Biochemist: The target is an MmcQ/YjbR family DNA-binding protein from Bacteroidales: MNIEDVRLECVSCHPAVEETFPFDDTNLVMKIGGKMFALLPLDNPDTISLKCDPALAVELRERYAGINPAWHFNKVHWIQIDISSVPDDVIRAQVAMSFSLVADKLTRKAKASLGL

The starting design is a 64-residue minibinder: GQLSIPALQELVRIHTAIQMDANRRMKASTSADESDELSEKDLYHLGRARSAQRQINRKRGINQ

Backbone model:
Amino acid sequence: MNIEDVRLECVSCHPAVEETFPFDDTNLVMKIGGKMFALLPLDNPDTISLKCDPALAVELRERYAGINPAWHFNKVHWIQIDISSVPDDVIRAQVAMSFSLVADKLTRKAKASLGL
Amino acid sequence: GQLSIPALQELVRIHTAIQMDANRRMKASTSADESDELSEKDLYHLGRARSAQRQINRKRGINQ
Repeated sequence: MNIEDVRLECVSCHPAVEETFPFDDTNLVMKIGGKMFALLPLDNPDTISLKCDPALAVELRERYAGINPAWHFNKVHWIQIDISSVPDDVIRAQVAMSFSLVADKLTRKAKASLGL
Repeated sequence: GQLSIPALQELVRIHTAIQMDANRRMKASTSADESDELSEKDLYHLGRARSAQRQINRKRGINQ
């Protein structure tokens, strides 16, 4: 997958997904209910950062050389994925997991207003 | 207006110091929610420092 394929995967998670640039003009941040679930560096588009279940994050980092602790994120709950070397089905699954982990922690009111 | 190079260098120092403090606190945190908030602070101040540095580079004729 390339960075555009990942962007489309993130946007397809739900109609309420927001594309934002909260930190600078090159790091695309995907949000649901105002909460970040993916970071896509458009100027270095080989890697992405996603939220992950901690136990699965340990397993994925052991299994894939292209999966590492995410820079500037909590390394227990976030992974960095090299999208040129990691299989597409793994990337798609982790995008969906990151979205679900973040969306599930939204307040009941926020979930209702967003159609979650 | 445009800031001078010394003023931009001061912004780089200030934002880098805040970013590094947020990073240290993120690594020390035992709360996932707190660490996510500190991660956002880290990334925000990293972006401000890099923006100021790009302005310095442009004034000196260096592109990055």

Where do they meet?

Structural biologist: Mainly along the binder's second helix. It faces the target's loop residues Phe23, His72, Phe73, Asn74 and His77, strand residues Met36, Leu39, Lys51 and Trp78, and Lys105 on a helix. All structures and outcomes here are computed, not measured, with each change judged by how a model scores the predicted interface.

Biochemist: The first trial is Arg48Asn, at a second-helix position with no consistent target contact. What happens?

Structural biologist: It scores far below the starting design, which remains the baseline. The binder can no longer be placed reliably, a result the arginine's contacts don't explain.

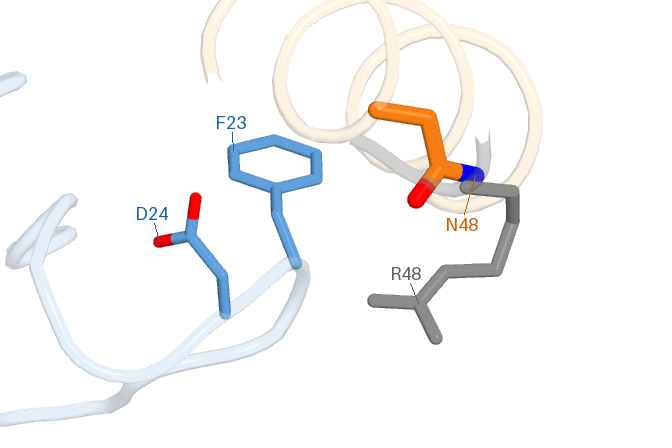
Arg48Asn near target Phe23 and Asp24, with the old side chain gray, the new one orange and target residues blue. Each close-up shows one of several predicted models, with close polar atoms joined by dashes; a bond that most other predictions lack is treated as absent in the text.

Biochemist: Binder Ser39, on the same helix, hydrogen-bonds to the backbone of target His72 and rests against Phe73. What about Ser39Thr?

Structural biologist: That scores above the baseline and is carried forward. Threonine keeps both interactions, though binder Glu40 loses contact with target Met36, and binder Leu43 with target Leu39. The added methyl may fill space beside the loop while the hydroxyl preserves the bond.

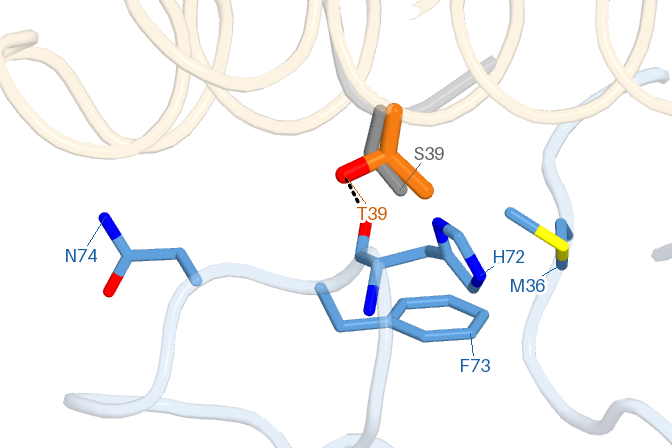
Ser39Thr with target Met36, His72, Phe73 and Asn74.

Biochemist: And Tyr44Trp? This second-helix tyrosine only grazes target Pro22 and Phe23.

Structural biologist: It falls far below the baseline, so tyrosine stays. No dependable arrangement of the complex emerges; perhaps the larger ring cannot fit beside that loop.

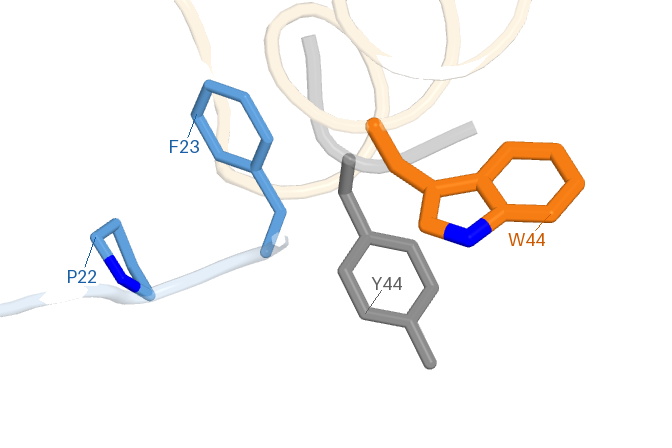
Tyr44Trp beside target Pro22 and Phe23.

Biochemist: Ser31Gly alters a binder loop residue with no regular partner on the target. How does it fare?

Structural biologist: Far below the baseline, and the binder's placement becomes uncertain. Contacts offer no explanation, though glycine might loosen the approach to the second helix.

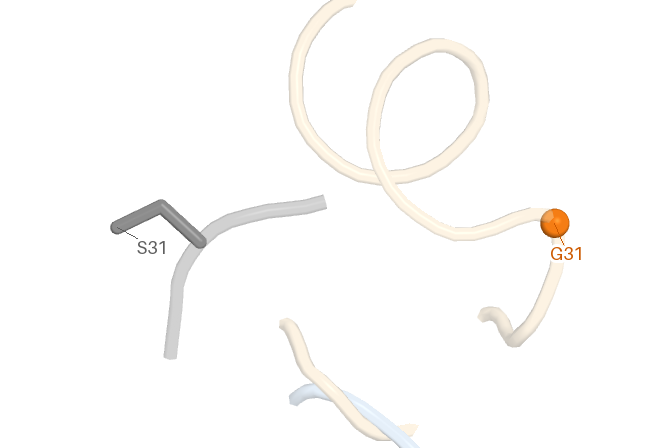
Ser31Gly, with the variant laid onto the earlier design's pose.

Biochemist: Binder Asp42, in the second helix, lies against target His72 and hydrogen-bonds to it. What does Asp42Thr do?

Structural biologist: The design scores far below the baseline. Threonine hardly reaches His72, which also loses its contacts with binder Met26 and Thr39. Binder Asp36 loses its packing against target Trp78, while binder Tyr44 settles against target Phe23. The aspartate probably holds the histidine in place for neighboring interactions.

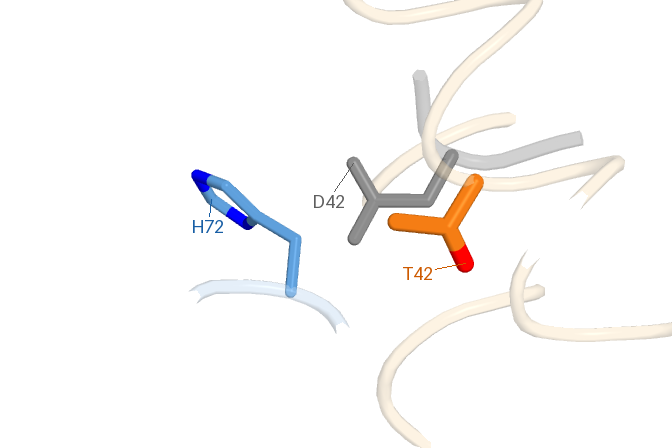
Asp42Thr with target His72.

Biochemist: On the binder's first helix, Met26 nestles against target His72, Phe73 and Asn74. How does Met26Trp compare?

Structural biologist: It lands far below the baseline. Yet tryptophan keeps those contacts and adds a hydrogen bond to the His72 backbone, so they don't account for the drop. Possibly flexible methionine suits this loop better than a rigid ring.

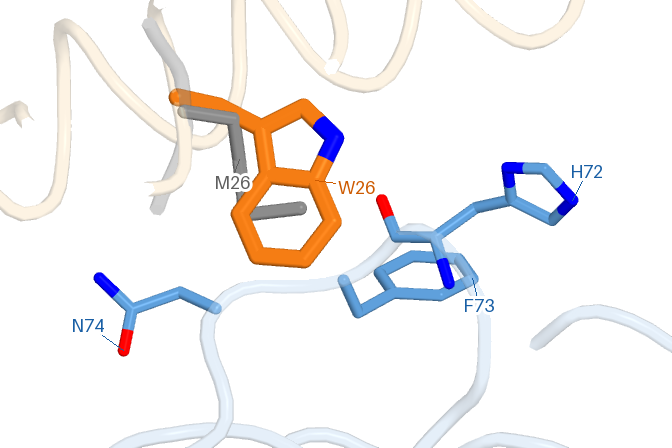
Met26Trp with target His72, Phe73 and Asn74.

Biochemist: Asp33Glu lengthens a second-helix side chain that forms a salt bridge with target Lys105. What follows?

Structural biologist: It scores level with the baseline and isn't adopted. Glutamate makes no lasting target contact, which suggests this bridge is dispensable.

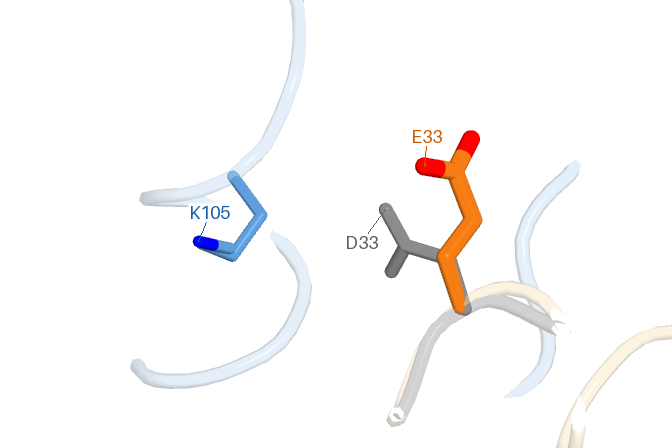
Asp33Glu with target Lys105.

Biochemist: Farther along that helix, binder Arg54 brushes target Asp25. What about Arg54His?

Structural biologist: The score is about the same, and arginine stays. Histidine has no persistent contact, so that glancing encounter probably contributes little.

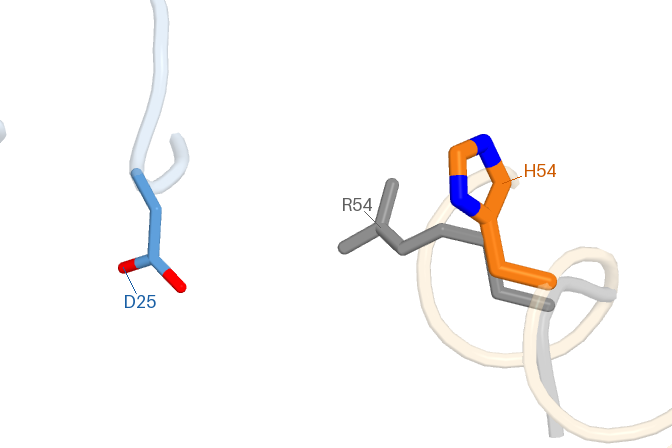
Arg54His with target Asp25.

Biochemist: Binder Asp36, also in the second helix, forms a salt bridge with target Lys51 and both hydrogen-bonds to and leans against Trp78. How does Asp36Glu score?

Structural biologist: Far below the baseline. Glutamate keeps the Trp78 interactions but loses the bridge. Binder Ala32 also parts from target His77, and binder Thr39 loses its bond to target His72. Since the charge is unchanged, the extra methylene likely misplaces the carboxylate.

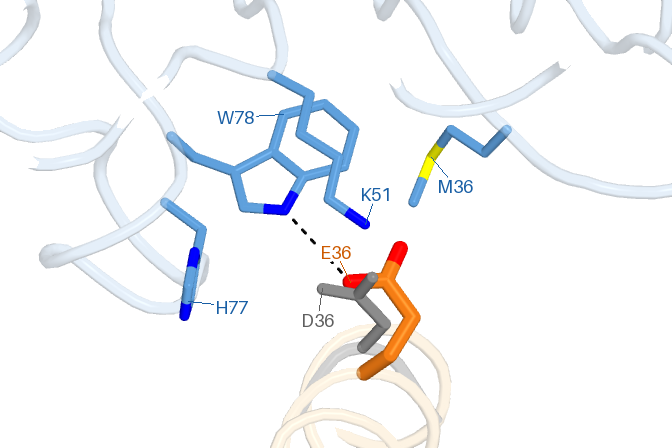
Asp36Glu among target Met36, Lys51, His77 and Trp78.

Biochemist: Leu46Ile swaps in an isomer where the second helix rests against target His72. What is the result?

Structural biologist: It drops far below the baseline, with no trustworthy placement of the binder. Isoleucine branches next to the backbone, which may crowd or strain the helix here.

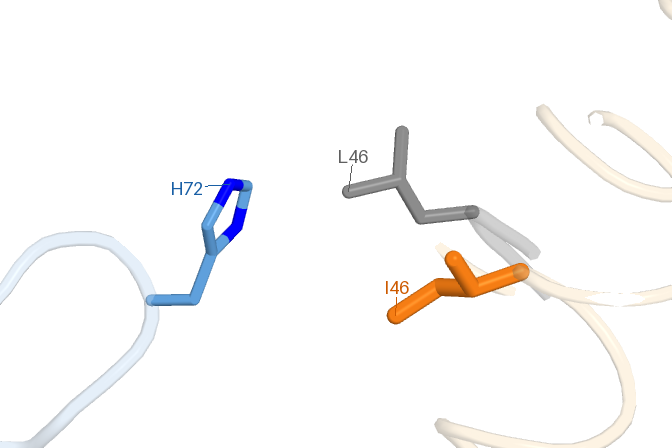
Leu46Ile laid onto the earlier design's pose, with target His72.

Biochemist: Next door, binder Gly47 skims target Phe23 and Asp24. And Gly47Leu?

Structural biologist: That scores far below the baseline, and the prediction settles on no convincing complex. The helix probably passes too close to the target loop to admit a bulky side chain.

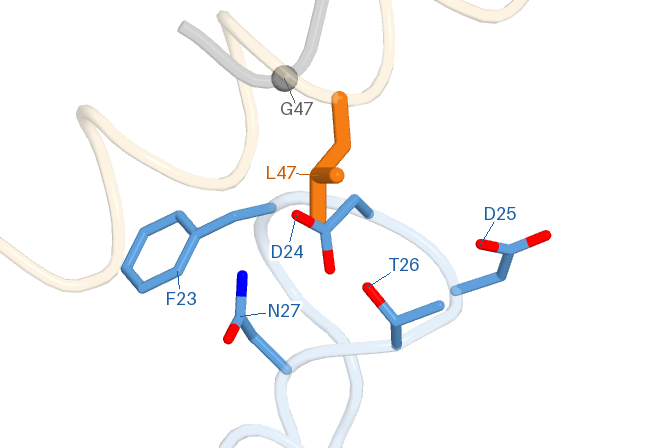
Gly47Leu laid onto the earlier design's pose, with target Phe23, Asp24, Asp25, Thr26 and Asn27.

Biochemist: Binder Ala32, at the start of the second helix, touches target His77. What does Ala32Glu do?

Structural biologist: It scores above the baseline and is kept alongside Ser39Thr. Glutamate retains the His77 contact and forms salt bridges with target Lys51 and Lys105, although binder Asp36 loses its packing against target Trp78. Pairing an acid with those lysines likely explains the gain.

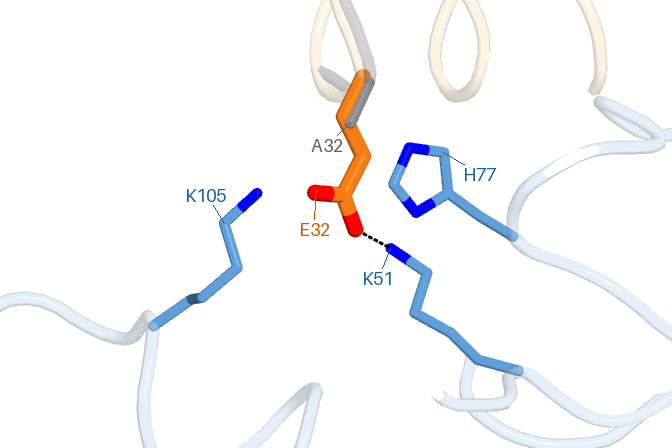
Ala32Glu with target Lys51, His77 and Lys105.

Biochemist: Leu46Asn returns to the binder leucine lying against target His72. How does it do?

Structural biologist: It roughly ties the new baseline, so leucine remains. Asparagine only brushes His72, but elsewhere binder Asn23 hydrogen-bonds to the backbone of target Trp71, binder Leu43 meets target Leu39, and binder Arg50 forms a salt bridge with target Asp24. These may compensate. Asparagine also lacks isoleucine's early branch, so shape may matter more than hydrophobicity.

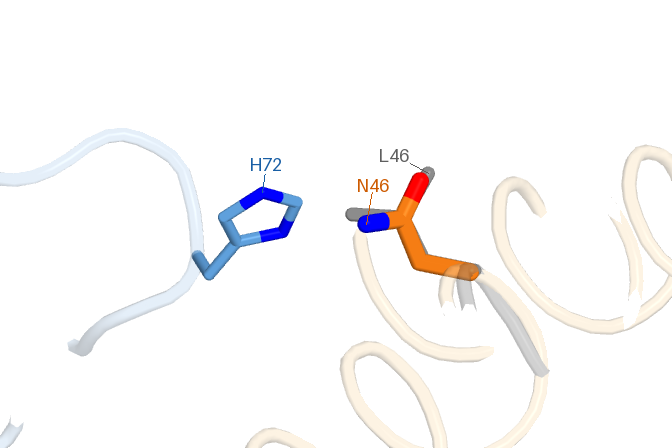
Leu46Asn with target His72.

Biochemist: What about Thr39Lys, replacing the threonine that bonds to the target's His72 backbone and sits against Phe73?

Structural biologist: It comes in far below the baseline, leaving the binder without a reliable position. Lysine removes the hydroxyl and is probably too long for this spot.

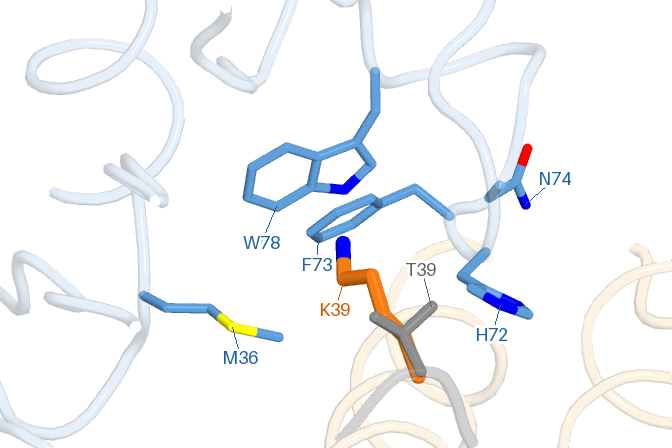
Thr39Lys among target Met36, His72, Phe73, Asn74 and Trp78.

Biochemist: Binder Leu43, mid-helix, contacts target Phe23, His72 and Phe73. Where does Leu43Tyr land?

Structural biologist: About even with the baseline, and it isn't carried forward. Tyrosine keeps those partners and reaches target Leu39, while binder Leu46 loses contact with target His72. The patch seems to accept a ring, with gain and loss perhaps cancelling.

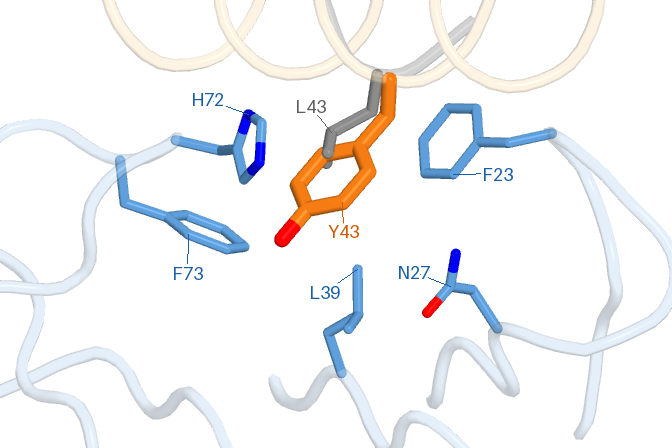
Leu43Tyr among target Phe23, Asn27, Leu39, His72 and Phe73.

Biochemist: Ala17Arg changes a first-helix residue with no sustained target contact. What happens?

Structural biologist: The score is essentially unchanged, and alanine stays. Arginine finds no stable partner either, presumably because it lies outside the interface.

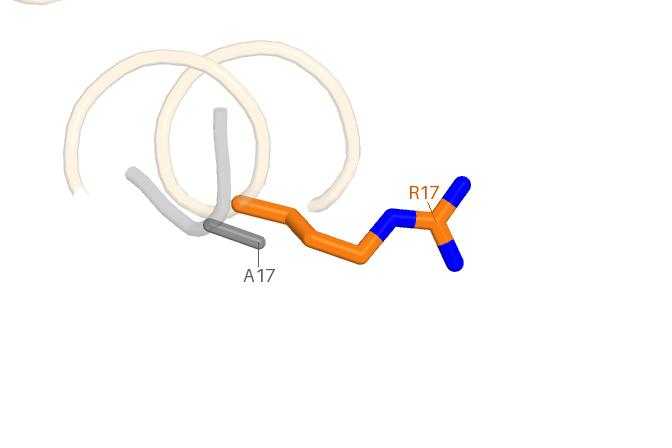
Ala17Arg, with no target residue close enough to be drawn.

Biochemist: Which design is best overall?

Structural biologist: Ala32Glu/Ser39Thr, which scores far above the start and has a confidently predicted interface: GQLSIPALQELVRIHTAIQMDANRRMKASTSEDESDELTEKDLYHLGRARSAQRQINRKRGINQ

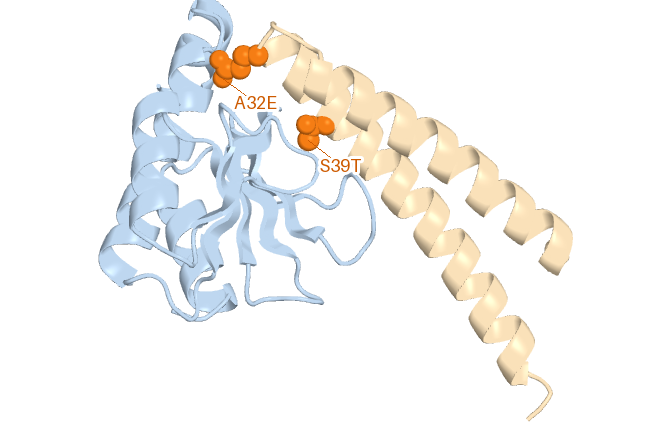
The whole final complex, with the target pale blue, the binder pale orange and the Ala32Glu/Ser39Thr side chains as orange spheres.

Biochemist: So what does this target want from a binder?

Structural biologist: The predictions favor a helix with acids facing target Lys51 and Lys105: glutamate at binder position 32, and the shorter aspartate at 36, which also bonds to target Trp78. Around target His72 and Phe73, they favor threonine at binder position 39, aspartate at 42 and methionine at 26, while binder Ser35 bonds to target Asn74. Leucine or tyrosine at binder position 43 covers target Phe23 and Phe73.

On the binder, they also favor keeping Ser31 and Arg48, the latter hydrogen-bonding to the target's Phe23 backbone in the final model. They argue against tryptophan at binder positions 26 and 44, glutamate at 36, lysine at 39, threonine at 42, isoleucine at 46 and bulk at 47.